Student: A tryptophan sits on a strand in this site, with helices nearby. It belongs to a glutaredoxin domain-containing protein from Arcella intermedia, and the binder is a nanobody.

Target: MTSPDSFIQETLNAHPVVVFSKSWCGYCTRVKGLFTKIGVTYHDVDLEKVSNGSGIQQTLKKMTGQSTVPSVWIGKKFVGGCDDTHRLHSNGKLKELLQNAQVSSNL

Starting nanobody: QVQLQESGGGLVQPGGSLRLSCAASGSSFSRAQLGWYRQPPGKQREWVATIFSGGYTLYADSVKGRFAISRDNAKNTVYLQMNDLKPEDTAVYYCNAFVGGRDSWGQGTQVTVSS

Structure prediction before any mutation:
């Protein structure tokens, strides 16, 4: 079994855009909807389906200070949750972050 | 916005070591996600390492076990210790700070690994 630390590192290394989420979470649905709308491919990690999702969530809290979902990551940088991501979109900084991570978008 | 200045680059033989430093100005350093990137000759800039405000570290596969990122919040400085250097590590190395949704970048320091 991969430790939560190793799982997160491997996931962030493999995917330029990652959303740690839960399927019942409306804010998770909203941020995924944003990425789909702007043509961004993202990797979804459903914390209720992966092995030791609670351990992963606790480790994300230790890394970022935030335990909630969605946990949005672009280019190994913690962006924040749904509101944080939408705020960056509205002020043009999401486009810059995606470009720096070499992620294609319709922006 | 955080201002960043790298130092410590130079010419080194394969198998050698260098320590890069990056001095920061600004009150948000302790909250920043700090990183090192590099741009090899003729290539796109690539990620090397990140250190989070709480001290967690991430490394690119190509440098794991050879490079170590660290931070000293009292000195507003991030470091990259580079050991067992190889010719493919030749690049301009850039310091990065990400805080409040904003990236800040240094001007870079050249590292050349050649015999």
């Amino acid at each position: 079994m991969t430790s939560p630390d190793s799982f997160i590192q491997e996931t962030l290394n493999a995917h330029p855009v990652v959303v740690f989420s839960k399927s019942w979470c409306g804010y998770c649905t909203r941020v995924k909807g944003l990425f789909t709308k702007i043509g961004v491919t993202y990797h979804d990690v459903d914390l209720e389906k992966v092995s030791n999702g609670s351990g992963i969530q606790q480790t994300l809290k230790k890394m970022t200070g935030q335990s909630t979902v969605p946990s949005v990551w672009i280019g190994k940088k913690f962006v924040g949750g749904c509101d944080d991501t939408h705020r960056l979109h509205s002020n043009g900084k999401l486009k810059e972050l995606l470009q720096n991570a070499q992620v294609s978008s319709n922006l | 916005q955080v201002q960043l200045q790298e130092s410590g680059g130079g010419l080194v033989q394969p198998g050698g070591s260098l320590r890069l430093s990056c001095a920061a100005s600004g009150s948000s350093f302790s909250r920043a996600q700090l990183g090192w990137y590099r741009q090899p000759p003729g290539k796109q800039r690539e990620w090397v390492a990140t250190i989070f405000s709480g001290g967690y570290t991430l490394y690119a596969d190509s440098v794991k076990g050879r490079f170590a990122i660290s931070r000293d919040n009292a000195k507003n400085t991030v470091y990259l210790q580079m050991n067992d250097l190889k010719p493919e590590d030749t690049a301009v190395y850039y310091c990065n700070a990400f805080v409040g949704g904003r990236d800040s970048w240094g001007q870079g320091t050249q590292v050349t690994v050649s015999s």

Tutor: That is the target's Trp73. Numbering runs sequentially along each chain, without an antibody scheme. Every structure and outcome we discuss is a computed prediction, not a measurement.

Student: The first candidate has Ser53Arg in CDR2 and Arg102Tyr in CDR3. Ser53 has no steady contact, and Arg102 lies near the target's Lys93. What happens?

Tutor: It is predicted to bind more tightly and becomes the baseline. Arg53 rests against the target's Thr64, and Tyr102 against Lys93. Removing a repulsion between positive charges plausibly helps, though either mutation could be responsible.

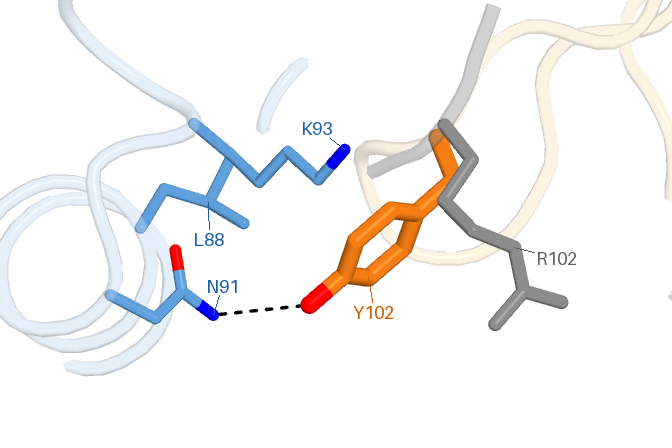
Arg102Tyr near Leu88, Asn91 and Lys93, with the old side chain gray, the new one orange and target residues blue. These views use one predicted model apiece and draw its polar contacts as dashes; only those that persist from model to model count as bonds in the text.

Student: What about Phe52Leu and Leu58Val in CDR2, with Asp103Lys in CDR3? Phe52 touches the target's Met63 and Trp73, Leu58 touches its Gln9, and Asp103 forms a salt bridge with its Lys77.

Tutor: This candidate is predicted to bind far more weakly. It has no reliable placement, so its contacts are unknown. A lysine facing Lys77 could turn attraction into repulsion, but the mutations aren't separated.

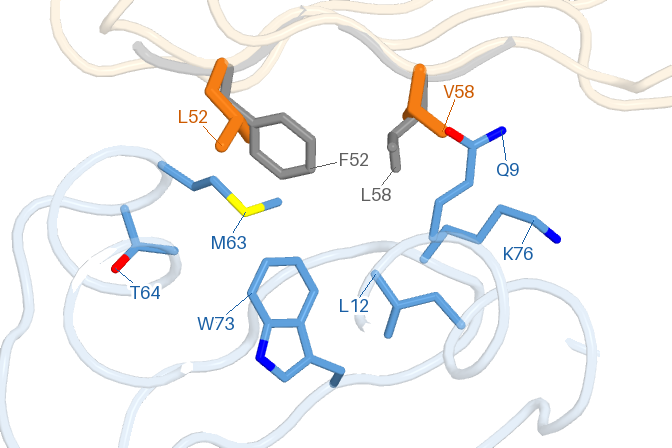
Phe52Leu and Leu58Val laid onto the earlier pose, near Gln9, Leu12, Met63 and Trp73.

Student: And Tyr56Ser with Tyr102His? Tyr56, in CDR2, lies against the target's Asp5, Thr59, Lys62 and Met63, and Tyr102 against its Lys93.

Tutor: Predicted binding is about the same, so the baseline stays. Ser56 only grazes Met63, and His102 hardly reaches Lys93. Apparently neither tyrosine's packing is essential here.

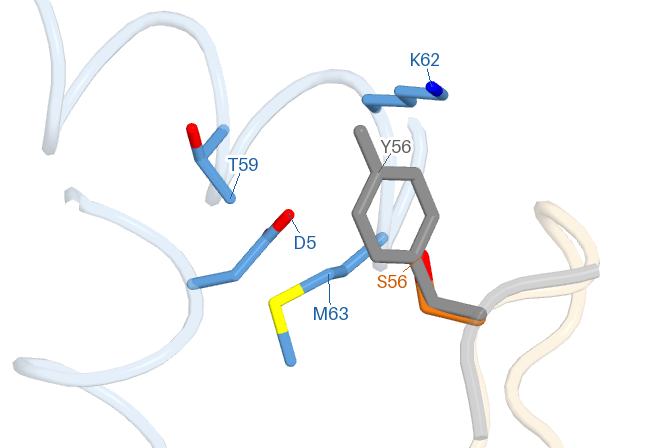
Tyr56Ser beside Asp5, Thr59, Lys62 and Met63.

Student: In CDR3, Phe98 contacts the target's Lys77 and Leu97, while Gly101 brushes its Leu88. What do Phe98Leu and Gly101Leu do?

Tutor: The candidate is predicted to bind about as tightly, and isn't kept. Leu98 holds Lys77 but loses Leu97, while Leu101 meets the target's Arg87, Leu88 and Asn91. Gains and losses may cancel.

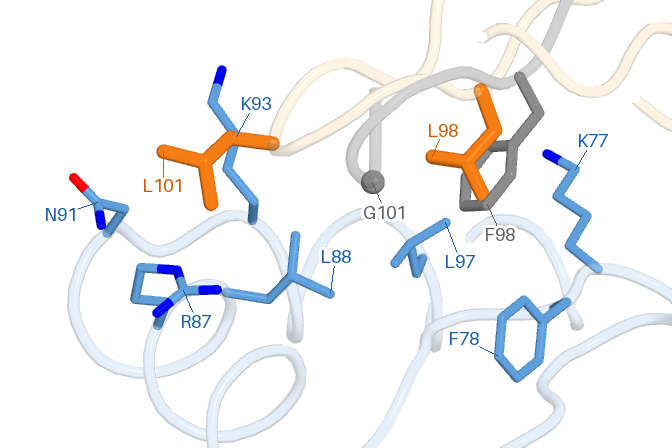
Phe98Leu and Gly101Leu among Lys77, Arg87, Leu88, Asn91 and Leu97.

Student: Suppose we combine Ala32Ile in CDR1 with Gly101Val. Ala32 has no stable contact, and Gly101 again just brushes the target's Leu88.

Tutor: That pair is predicted to bind more weakly and is dropped. Val101 settles on Leu88, and Ile32 still finds no partner. The binder's Gln33 loses a hydrogen bond to the target's Lys76 backbone, and Tyr102 leaves Lys93. The bulkier isoleucine might disturb CDR1, but it isn't tested alone.

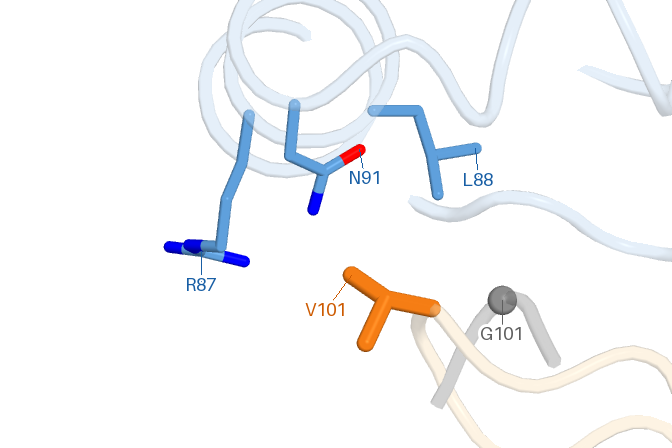
Gly101Val beside Arg87, Leu88 and Asn91.

Student: How about Leu58Met by itself? The leucine touches the target's Gln9.

Tutor: With methionine, the nanobody is predicted to bind more tightly, making this the baseline. Met58 keeps Gln9 and adds the target's Leu12 and Lys76. Its flexible, unbranched chain probably fits this surface better than leucine does.

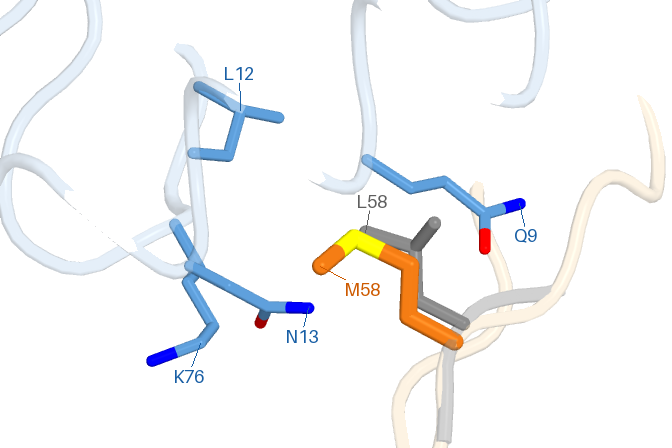
Leu58Met near Gln9, Leu12, Asn13 and Lys76.

Student: Now take Gly54Asn in CDR2, with Asn96Ser and Gly101Val in CDR3. Gly54 makes a backbone-to-backbone hydrogen bond with the target's Met63. Asn96 skims its Lys77, and Gly101 its Leu88 and Leu97.

Tutor: This is predicted to bind more tightly, and all three join the baseline. Asn54 hydrogen-bonds to the target's Lys62 backbone, Ser96 still skims Lys77, and Val101 nestles against Arg87, Leu88 and Lys93. In the framework, Tyr37 and Arg45 gain hydrogen bonds to the backbone of the target's Gly75 and Asn100, respectively, though Arg53 leaves Thr64. The nanobody may be seated better overall, with no single mutation clearly responsible.

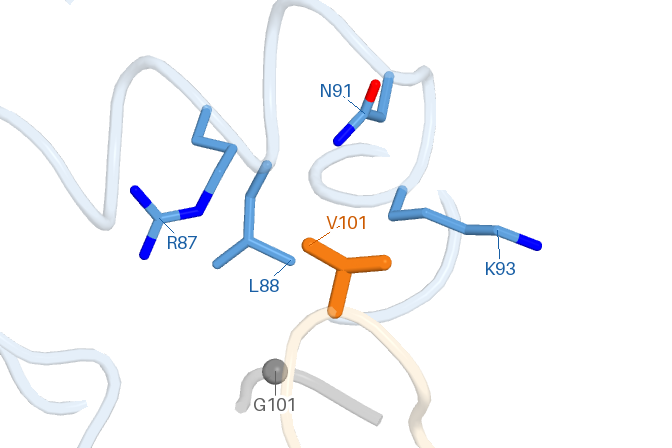
Gly101Val among Arg87, Leu88, Asn91 and Lys93.

Student: What of Met58Leu with Asp103Tyr? Met58 now touches the target's Gln9, Leu12 and Met63. Asp103 lies against its Lys77 and Leu97, with a salt bridge to Lys77 and a hydrogen bond to Asn100.

Tutor: The candidate is predicted to bind much more weakly, with no trustworthy arrangement of the complex. Earlier baselines manage with Leu58, so I suspect mainly the bulky, uncharged tyrosine, which cannot make the salt bridge.

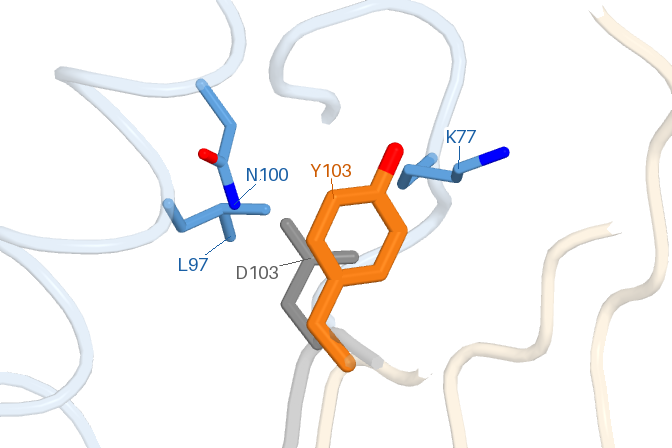
Asp103Tyr near Lys77, Leu97 and Asn100.

Student: And Phe52Trp with Phe98Tyr? Phe52 sits on the target's Met63 and Trp73, and Phe98 on its Lys77, Val79 and Leu97.

Tutor: Together they are predicted to bind far more weakly. Trp52 adds the target's Leu12. Tyr98 keeps Lys77 and hydrogen-bonds to the Phe78 backbone, but loses Val79 and Leu97. The framework bonds to Gly75 and Asn100 also vanish. Extra bulk, or a hydroxyl in a greasy patch, may shift the nanobody.

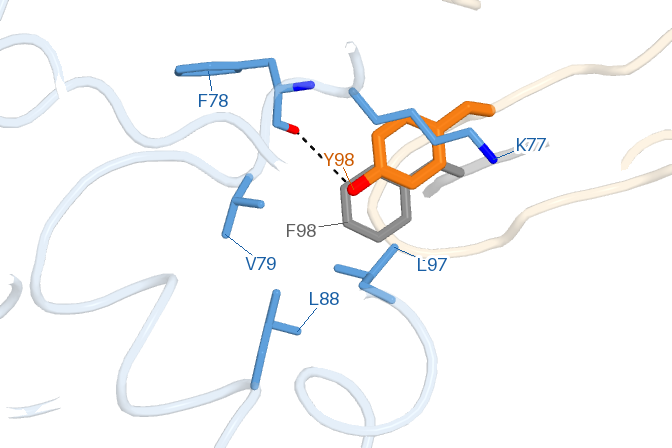
Phe98Tyr near Lys77, Phe78, Val79 and Leu97.

Student: Consider Asn54Tyr, Phe98Leu and Tyr102Ile. Asn54 bonds to the target's Lys62 backbone, Phe98 covers its Lys77, Val79 and Leu97, and Tyr102 leans on its Lys93.

Tutor: This combination is predicted to bind more weakly, so the baseline stands. Tyr54 trades the hydrogen bond for contact with the target's Gly65, Leu98 keeps only Lys77, and Ile102 scarcely meets Lys93. The losses may add up, since Leu98 is tolerated in an earlier pairing.

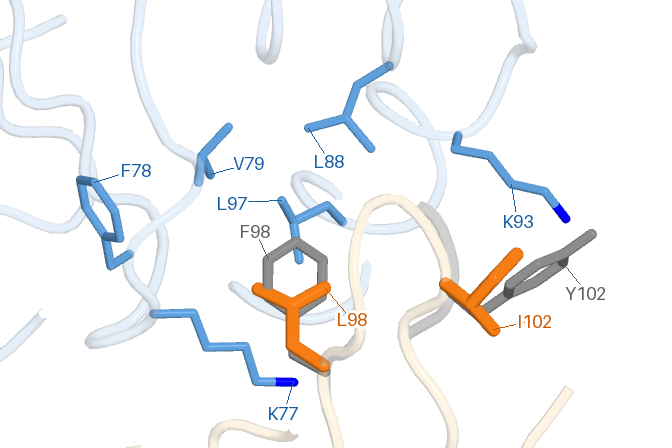
Phe98Leu and Tyr102Ile near Lys77, Val79, Lys93 and Leu97.

Student: What does Phe52Ser do alone, replacing the ring that rests on the target's Met63 and Trp73?

Tutor: Predicted binding hardly changes, and Phe52 stays. Ser52 makes only a glancing contact with Met63. The ring seems dispensable, which makes its removal an unlikely explanation for the earlier loss with Phe52Leu.

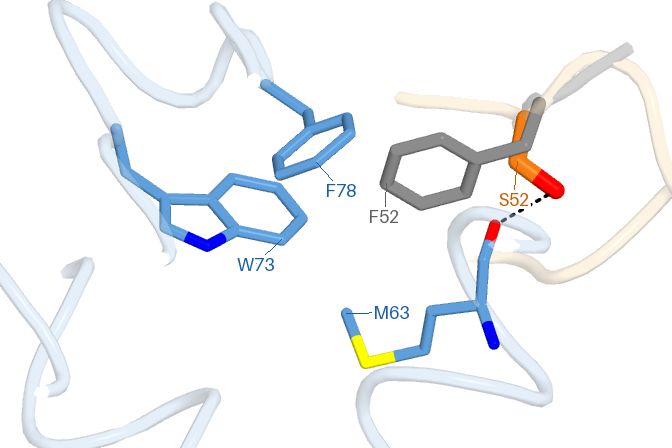
Phe52Ser beside Met63, Trp73 and Phe78.

Student: And the reversion Val101Gly? The valine touches the target's Arg87, Leu88 and Lys93.

Tutor: It is predicted to bind about equally well, and the baseline keeps valine. Gly101 has just faint contact with Leu88 and Lys93. So the earlier gain probably owes more to Asn54, Ser96 or both.

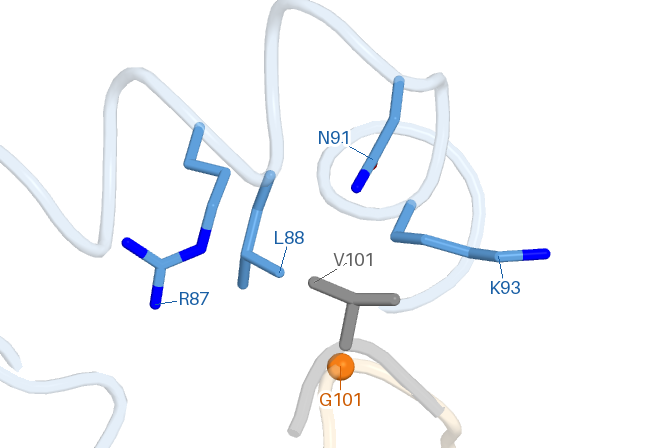
Val101Gly near Arg87, Leu88, Asn91 and Lys93.

Student: What about Met58Val, where methionine spans the target's Gln9, Leu12 and Met63?

Tutor: There is no real change in predicted binding, and Met58 remains. Val58 only just reaches Met63. The contacts don't explain why methionine improves on leucine earlier yet matches valine here; its value may depend on the surrounding design.

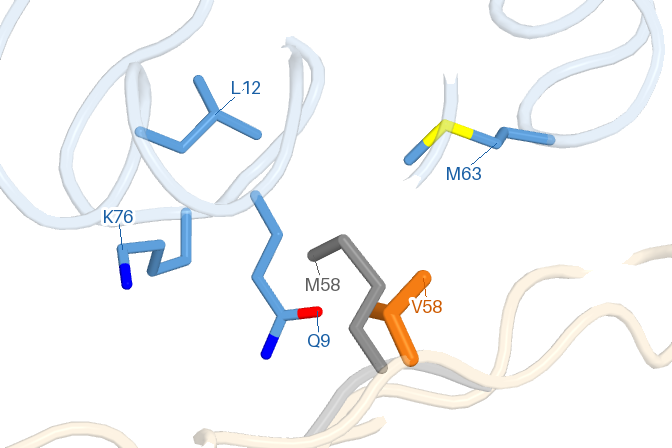
Met58Val near Gln9, Leu12, Met63 and Lys76.

Student: Take Tyr59His in CDR2 with Asp103Ser. Tyr59 grazes the target's Gln9, while Asp103 has its salt bridge to Lys77, hydrogen bond to Asn100 and contact with Leu97.

Tutor: This candidate is predicted to bind far more weakly. His59 has no lasting contact, Ser103 merely brushes Lys77, and the framework bonds to Gly75 and Asn100 disappear. Lysine, tyrosine and serine at 103 all accompany large losses. That points to the missing negative charge, although each comes with other mutations.

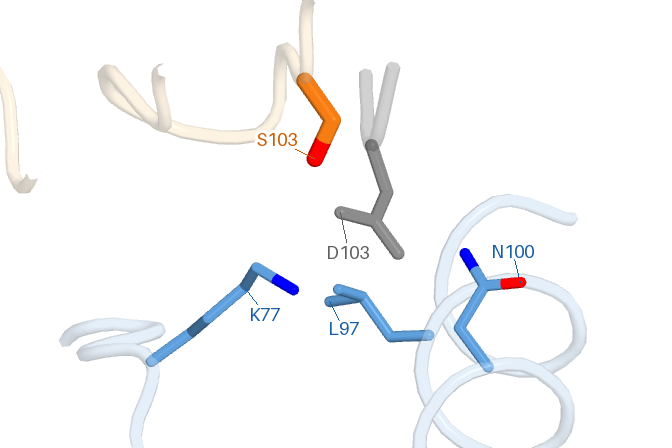
Asp103Ser near Lys77, Leu97 and Asn100.

Student: How does Tyr56His fare? The tyrosine now hydrogen-bonds to the target's Asp5 and lies against its Lys62 and Met63.

Tutor: It is predicted to bind much as the baseline does, and isn't adopted. His56 keeps only Met63, so the Asp5 bond appears optional.

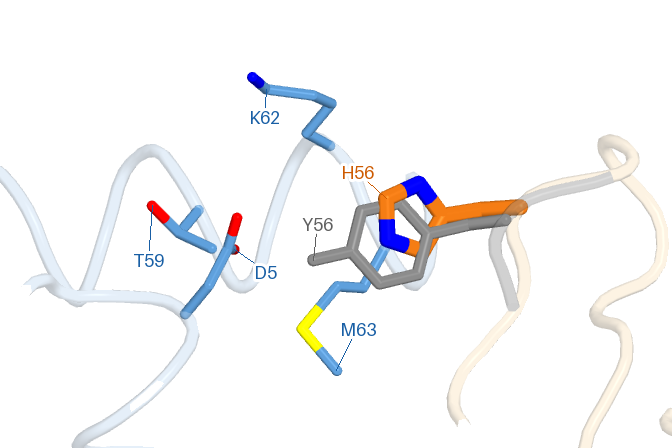
Tyr56His beside Asp5, Thr59, Lys62 and Met63.

Student: And Tyr56Asn, replacing that same tyrosine at the target's Asp5, Lys62 and Met63?

Tutor: With asparagine, the nanobody is predicted to bind far more weakly. Asn56 touches Met63 and hydrogen-bonds to the Lys62 backbone. The binder's Arg45 loses a backbone hydrogen bond with the target's Gln102, and Phe98 leaves Val79. Since serine and histidine are tolerated, losing the tyrosine seems insufficient, and the contacts don't explain so large a drop.

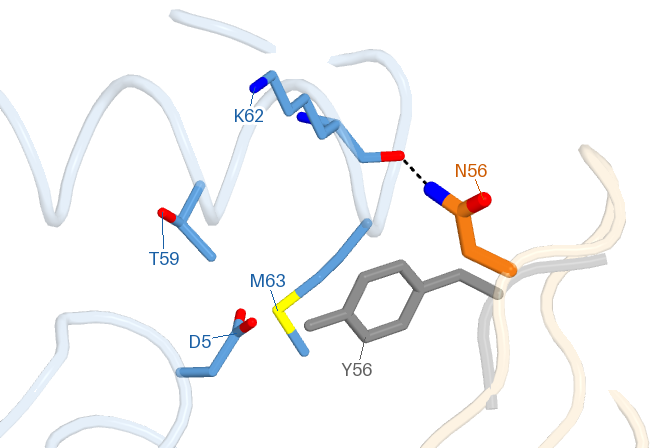
Tyr56Asn beside Asp5, Thr59, Lys62 and Met63.

Student: Which design comes out best?

Tutor: The baseline carrying Ser53Arg, Gly54Asn, Leu58Met, Asn96Ser, Gly101Val and Arg102Tyr. It is predicted to bind far more tightly than the starting nanobody, with a confidently modelled interface.

Final nanobody: QVQLQESGGGLVQPGGSLRLSCAASGSSFSRAQLGWYRQPPGKQREWVATIFRNGYTMYADSVKGRFAISRDNAKNTVYLQMNDLKPEDTAVYYCSAFVGVYDSWGQGTQVTVSS

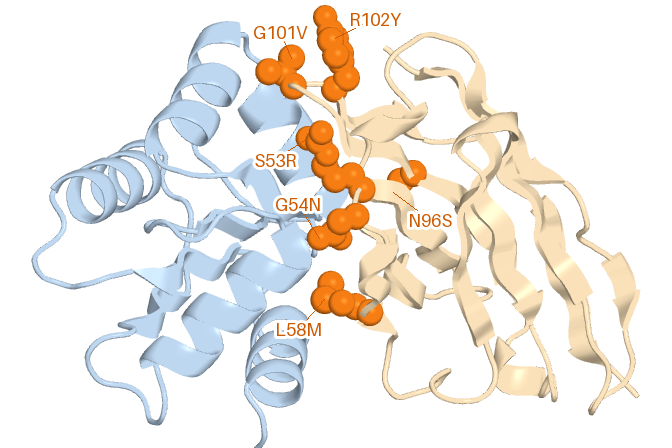
The final complex, with the target pale blue, the binder pale orange and side chains that differ from the start as orange spheres.

Student: So what does this target want from a binder?

Tutor: The predictions most consistently favor Asp103, a short acidic side chain paired with the target's Lys77. Beside it, they lean toward a nonpolar ring at 98 covering the target's Val79 and Leu97, and a neutral residue at 102 facing its Lys93. In CDR2 they favor methionine over leucine at 58, and possibly asparagine at 54 to bond with the target's Lys62 backbone. The binder's Gln33, Tyr37 and Arg45 add hydrogen bonds to the target's backbone, though none is mutated here.

Positions 52, 58 and 101 each accept a smaller side chain with little predicted cost, and 56 accepts histidine. The predictions argue against replacing Asp103, placing a positive charge near Lys93, using asparagine at 56, or enlarging both rings at 52 and 98.